How does a binder grip a surface where charged and greasy side chains lie side by side? On this acylphosphatase from an arachnid, one helix presents lysine, arginine and several carboxylates among its leucines, with aromatic residues nearby. A binder has to cover the nonpolar parts without stripping water from charges it cannot pair.

The target sequence was: MYTSTAISSASTYHVSSISSSSPINRVLVQIDFEVFGDFSGVYFTKYAKEMSEKLGLKGWVMLSRRGTVIGQIQGEKEKIDEMALWLRLQGSPGSRIEHANFTNWQIIDSITYRNFSIRF

The starting binder, a 119-residue nanobody, was: QLQLQESGPGLVKPSETLSLTCTVSGGPILTIFTIVGWIRQPPGKGLEWIGHISDSGTAHYEPSLENRVTISVDTSKNQFSLKLSSVTAADTAVYYCARFSILSSELHRGQGTLVTVSS

Co-folded model of the target and the binder:
Amino acid sequence: MYTSTAISSASTYHVSSISSSSPINRVLVQIDFEVFGDFSGVYFTKYAKEMSEKLGLKGWVMLSRRGTVIGQIQGEKEKIDEMALWLRLQGSPGSRIEHANFTNWQIIDSITYRNFSIRF
Amino acid sequence: QLQLQESGPGLVKPSETLSLTCTVSGGPILTIFTIVGWIRQPPGKGLEWIGHISDSGTAHYEPSLENRVTISVDTSKNQFSLKLSSVTAADTAVYYCARFSILSSELHRGQGTLVTVSS
Repeated sequence: MYTSTAISSASTYHVSSISSSSPINRVLVQIDFEVFGDFSGVYFTKYAKEMSEKLGLKGWVMLSRRGTVIGQIQGEKEKIDEMALWLRLQGSPGSRIEHANFTNWQIIDSITYRNFSIRF
Repeated sequence: QLQLQESGPGLVKPSETLSLTCTVSGGPILTIFTIVGWIRQPPGKGLEWIGHISDSGTAHYEPSLENRVTISVDTSKNQFSLKLSSVTAADTAVYYCARFSILSSELHRGQGTLVTVSS
């Protein structure tokens, strides 16, 4: 369970002023992630690439030297939300996800990656 | 500290609508990069995702339930809800509401409420 400090940080970005007709729902976002868990033999990076492509996201994913799954995703905020949920709660079949960190988020003017790739 | 509590009838007749409310206390229901939603656990089975709403206001539902499910948010009451129509015995389960804060990677879940579909 995460602490109340994280909730305080999240509260600085309040959504109540955004309407459904606002272009904010099509805002482009970049965010970094690191997923902790047991990823032995579950093809997590392949499934993450497939999910990202399904969501229209660009960026990259890799298995880190310490056994975590790290990457960066760019796309529409709604689709970033969906991918973050998948990374934290579902993952590939058989994966065991302990938690995920999402950092360095920013609104971006344009997508800078050409595709979504698995790095080694 | 943020807490979630489910409320609603524990017994629903077949063909009727299952209706649950989740009340969030200790903080606002939706901030930027927040997802709220419902999961369930049928007897003897694993957890099943039902659907969620993000802070953008867009709802996403499990495809097999999509035509029967509605999730709504009422920010003035700091609550979100589940309506599942045309229930059958297969919809008997423990229902949990959940809130996920992406930036903090915090997942808060209610204690769960058993809903039985029976004549």

Every structure and binding effect here was computed rather than measured. Numbering runs sequentially along each chain, not by an antibody scheme.

In the starting model, the nanobody's CDR2 loop faced target K77, E78, D81 and E82, while CDR1 and CDR3 reached from that helix toward target W105. A script chose the edits and applied them to the best design so far, which I'll call the baseline.

## Design 1: H60E

According to the prediction, H60E in CDR2 bound far worse than the baseline. The histidine had hydrogen-bonded to target E78 and E82, and the variant could not be placed reliably. A glutamate probably both forfeited those bonds and repelled the two acids.

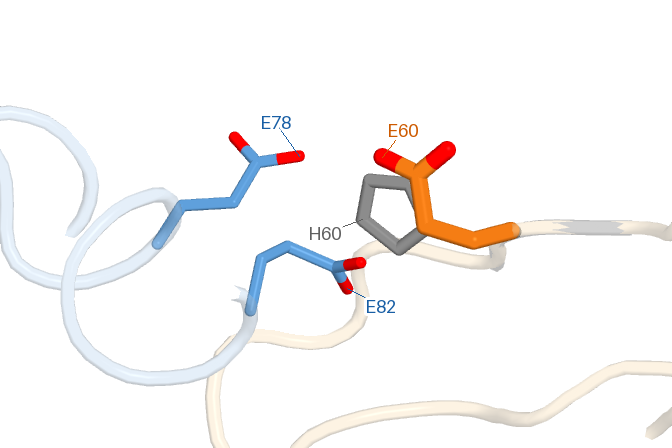
H60E laid onto the earlier pose, with the old side chain gray, the new one orange, and target E78 and E82 blue. Dashes in these pictures mark polar contacts in a single prediction; the description keeps to bonds found in a majority of the models.

## Design 2: S54R

The computed affinity of S54R trailed the baseline's by a wide margin. This CDR2 serine had just grazed target D81, so we might have expected a salt bridge from arginine. No convincing complex emerged, perhaps because the long side chain lacked room.

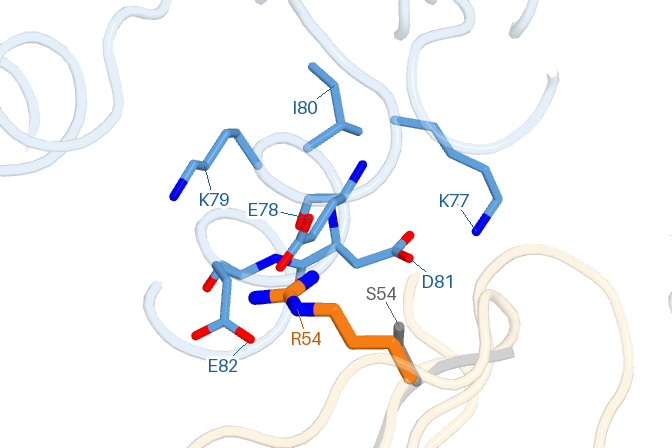
S54R laid onto the earlier pose, beside target K77, E78, D81 and E82.

## Design 3: I35W

I35W, in CDR1, was expected to bind much more weakly than the baseline. Isoleucine had rested against target D81 and L85, whereas tryptophan left the binding mode uncertain. Its indole was plausibly too large to fit against the helix.

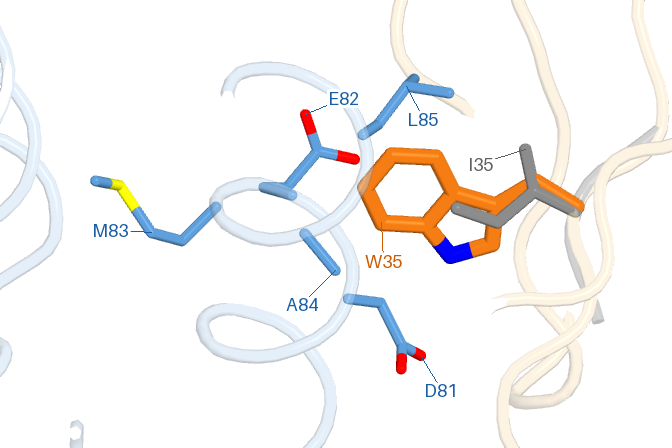
I35W on the earlier pose, with target D81, A84 and L85.

## Design 4: S105R

In the prediction, S105R bound far worse than the baseline. This CDR3 serine had hydrogen-bonded to the backbone of target A100. Arginine gave no dependable placement, and may be ill suited to so close an approach to a strand.

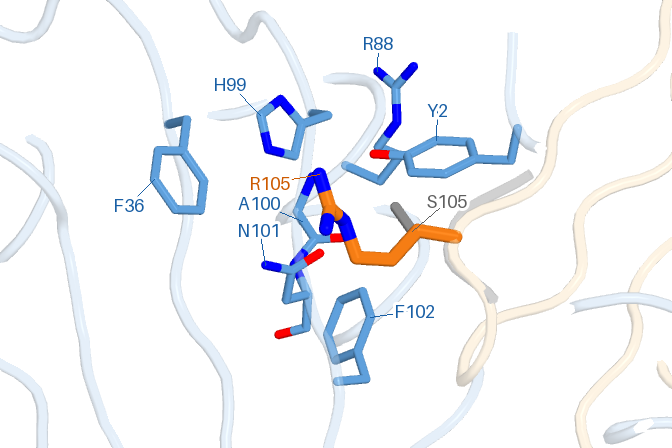
S105R on the earlier pose, near target H99, A100, N101 and F102.

## Design 5: H60N+L103F+S105Y

The modelled affinity of H60N+L103F+S105Y fell far below the baseline's. Binder H60 had engaged target E78 and E82, L103 had touched target W105, and S105 had bonded to the target backbone. With all three changed and no trustworthy structure, we cannot apportion the loss.

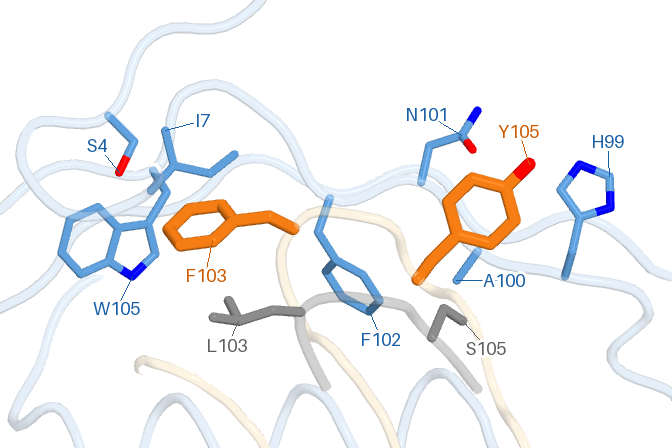
L103F+S105Y, with target A100, N101, F102 and W105.

## Design 6: F33M

F33M, in CDR1, was predicted to bind much more strongly, and became the baseline. Phenylalanine had contacted target V29, K77 and W105; methionine kept K77 and W105, and the nanobody shifted. Binder F100 now also reached target A84 and F102, while binder S105 bonded to the backbone of target F102. My inference is that a flexible nonpolar chain, replacing a rigid ring, let CDR3 seat better.

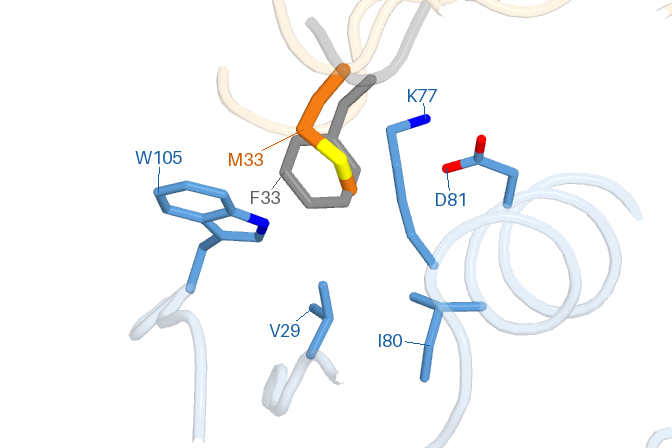
F33M among target V29, K77 and W105.

## Design 7: D55S

According to the prediction, D55S bound far worse than the new baseline. The CDR2 aspartate had touched target Y2 and formed a salt bridge with target K77, despite lying near the like-charged target D81. Serine left the complex poorly defined, suggesting that the bridge outweighed the repulsion.

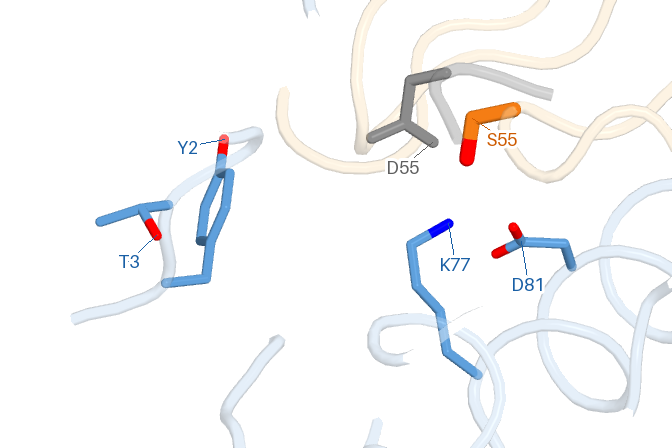
D55S beside target Y2, K77 and D81.

## Design 8: G57L

The computed affinity of G57L roughly equalled the baseline's, and the edit was not kept. The CDR2 glycine had no lasting contact; leucine reached target Y13 as the binder moved. An added contact, then, need not bring a net gain.

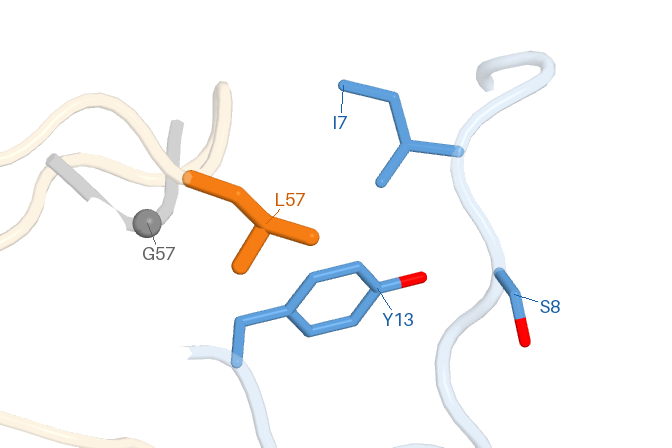
G57L with target I7, S8 and Y13.

## Design 9: L107P

L107P, in CDR3, was expected to bind much more weakly than the baseline. Leucine had brushed target R88 and L89, and proline brushed only R88. In the shifted complex, binder I32 took over target K77 from M33, and binder I102 gained target I31, but binder F100 lost target A84. Proline's constrained backbone may have distorted the loop.

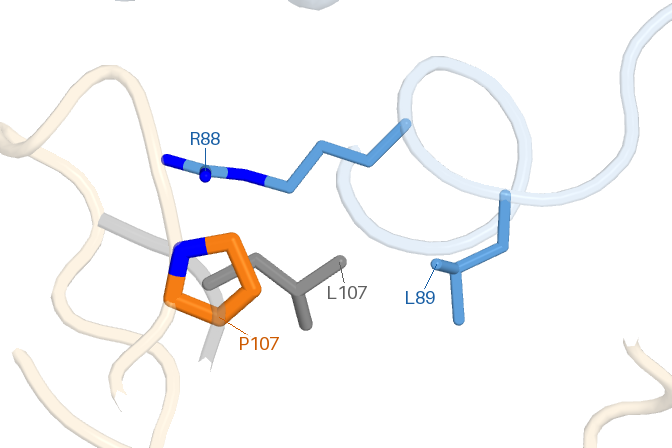
L107P beside target R88 and L89.

## Design 10: T31S+I32G+S105N

In the prediction, T31S+I32G+S105N bound far worse than the baseline. CDR1 lost T31's faint contact with target Y2 and I32's packing against target W105. Binder N105 kept the backbone bond to target F102 and added contact with N101, while binder H60 gained a bond to target E82 as the complex shifted. A looser CDR1 could explain the loss, though no edit was isolated.

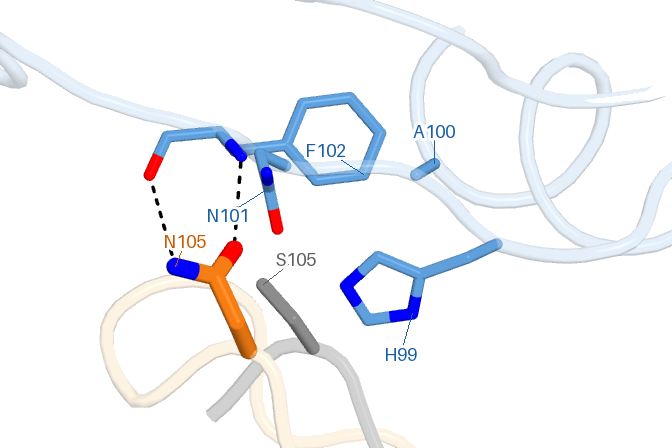
S105N with target A100, N101 and F102.

## Design 11: L107Q

The modelled affinity of L107Q lagged far behind the baseline's, and no clear binding mode survived. Leucine's light contacts with target R88 and L89 hardly explain so large an effect. This position may need a nonpolar side chain, possibly to support CDR3 itself.

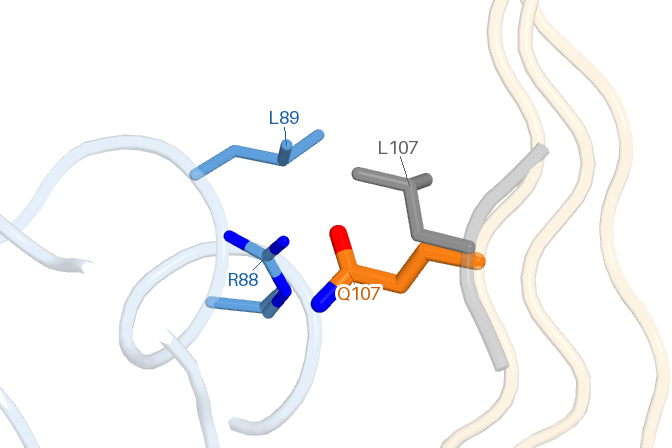
L107Q on the earlier pose, near target R88 and L89.

## Design 12: F100A

F100A was predicted to bind much more weakly than the baseline. This CDR3 ring had spanned target A84, L85 and R88 on the helix and F102 on the strand. Alanine gave no reliable complex, presumably because a methyl group could not cover that patch.

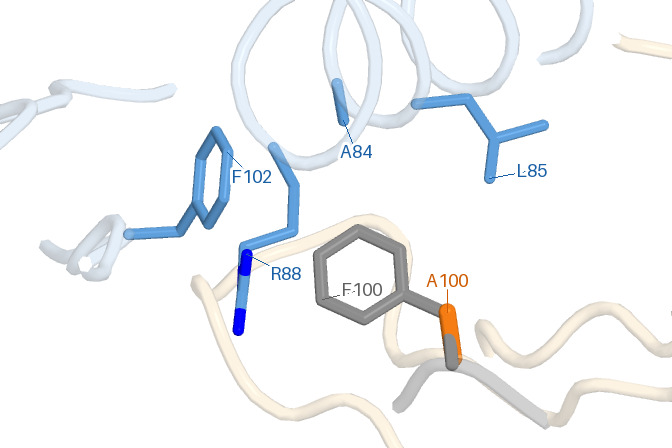
F100A on the earlier pose, with target A84, L85, R88 and F102.

## Design 13: L30I+I32G+S105N

According to the prediction, L30I+I32G+S105N bound far worse than the baseline, in no well-defined orientation. The original residues had, respectively, skimmed target Y2, leaned on W105 and bonded to the F102 backbone. Design 10 shared I32G+S105N, which casts suspicion on that pair without separating its members.

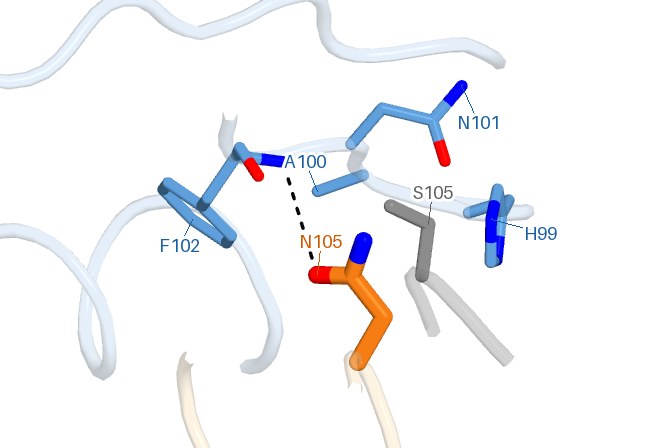
S105N near target H99, A100, N101 and F102.

## Design 14: I35L+F100W+L107Q

The computed affinity of I35L+F100W+L107Q fell far short of the baseline's. Binder I35 had contacted target D81, F100 had covered the patch around target L85, and L107 had lain at its edge. The new contacts were unresolved. L107Q alone had been very costly, so we learn little about the other edits.

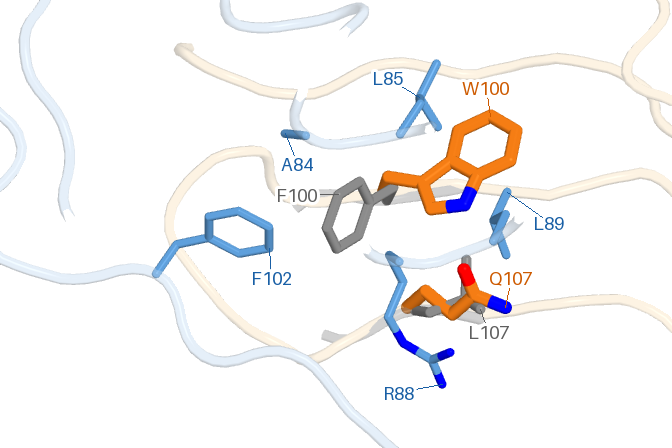
F100W+L107Q on the earlier pose, with target A84, L85, R88, L89 and F102.

## Design 15: T58K

T58K, in CDR2, was expected to bind about as well as the baseline, and was not retained. Threonine had only grazed target E78; after a shift, lysine lay against target N25 and E78. No salt bridge appeared, a reminder that neighbouring opposite charges need not pair.

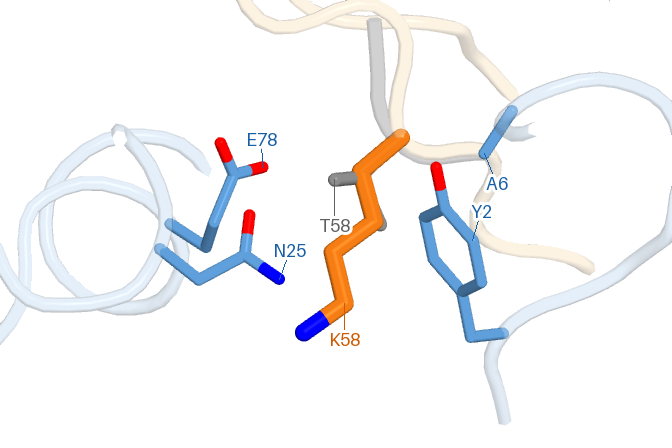
T58K with target N25 and E78, the old binder laid onto the new pose.

## Design 16: G57L+A59T+L107F

In the prediction, G57L+A59T+L107F bound better than the baseline, and all three edits were carried forward. Positions 57 and 59 in CDR2 had no persistent target contact before or after, but F107 settled against target L89, which leucine had merely brushed. The binder shifted, giving up H52's contact with target L85 and the bonds from S54 and H60 to target E78. Fuller nonpolar packing at 107 is a plausible explanation, but L107F was never tried alone.

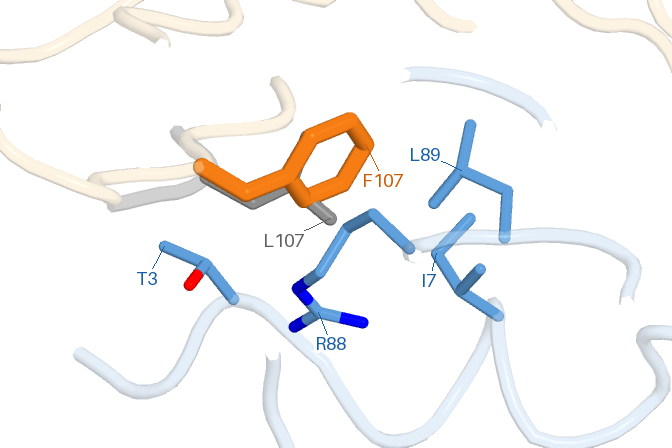
L107F with target R88 and L89, the old binder laid onto the new pose.

## Design 17: S54K+D55A+T58A

The modelled affinity of S54K+D55A+T58A trailed the new baseline's by far, with no credible complex. In CDR2, S54 had lightly touched target K77 and D81, D55 had paired with K77, and T58 had rested on target E78. The result echoes both S54R and D55S, so a long cation, a lost salt bridge or both could be responsible.

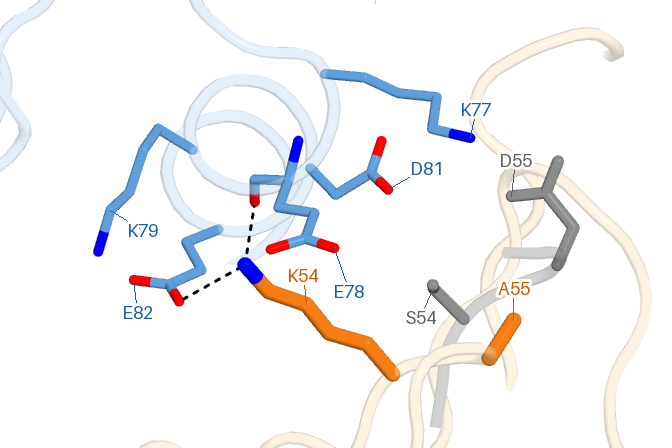
S54K+D55A beside target K77, E78 and D81.

## Design 18: I32P+T58I+F100L

I32P+T58I+F100L was expected to bind roughly on par with the baseline, which stayed in place. Proline lost I32's contact with target W105, isoleucine at 58 added target I18 and N25 to E78, and leucine kept F100's partners. With the accompanying shift, binder I35 and H52 regained target L85, and S54 bonded to target E78. Gains may have offset losses, and leucine apparently covered the patch adequately in this company.

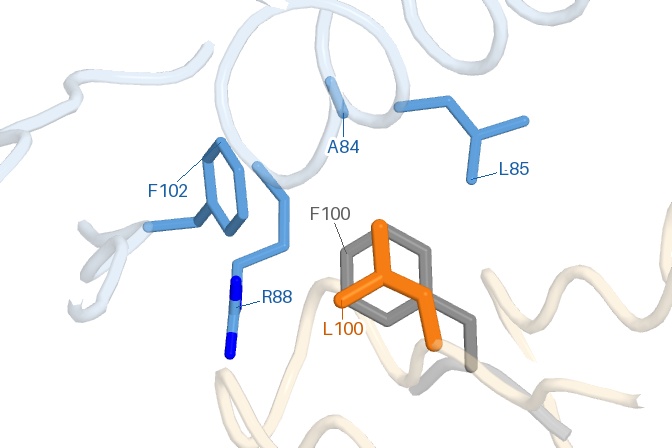
F100L among target A84, L85, R88 and F102.

## Design 19: I102R

According to the prediction, I102R bound far worse than the baseline. This CDR3 isoleucine had nestled among target D81, A84 and F102. Arginine yielded no secure placement; despite the nearby acid, the space was probably too tight and nonpolar for it.

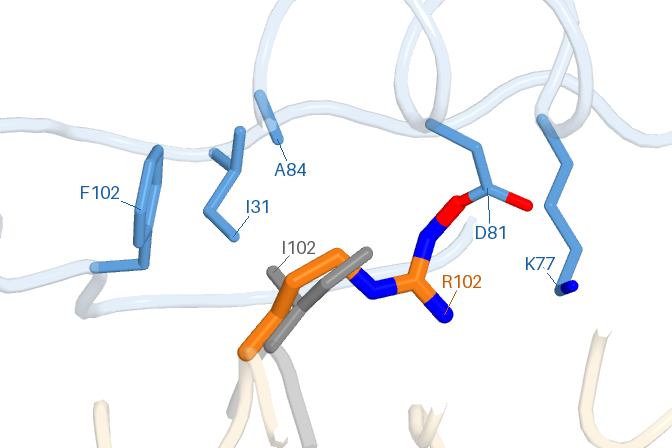
I102R with target I31, D81, A84 and F102.

## What this target wants

The best design overall was design 16, carrying F33M+G57L+A59T+L107F. It was predicted to bind far better than the start, with a confidently modelled interface.

Its sequence was: QLQLQESGPGLVKPSETLSLTCTVSGGPILTIMTIVGWIRQPPGKGLEWIGHISDSLTTHYEPSLENRVTISVDTSKNQFSLKLSSVTAADTAVYYCARFSILSSEFHRGQGTLVTVSS

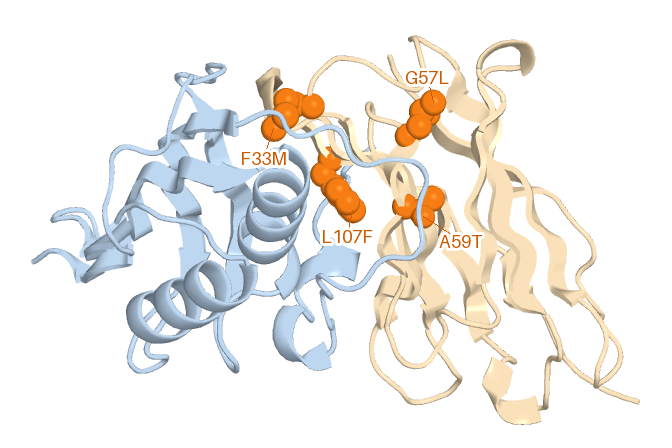
The final complex, with the target pale blue, the binder pale orange and the side chains that differ from the start as orange spheres.

The predictions favor a nonpolar core. Binder F100 and I102 cover the patch around target A84, L85 and F102, while F107 and framework W49 meet target L89. Position 100 seems to need a substantial hydrophobic side chain, with leucine tolerated in one combination, and 107 fared best as phenylalanine, also in a combination. Binder I32, M33 and L103 gather around target W105, and methionine at 33 was the only edit to improve predicted binding alone.

At the charged end of the helix, the predictions favor keeping the polar partners in CDR2: D55 for target K77, S56 for target E78 and H60 for target E82. They also favor serine at binder 105, against the target backbone. Binder positions 57 and 58 appear more forgiving.

They argue against tryptophan at binder 35, arginine at 54, 102 or 105, glutamate at 60, serine at 55, alanine at 100, proline or glutamine at 107, and the pair I32G+S105N. For all the acids on this helix, no design that added a lysine or arginine improved predicted binding.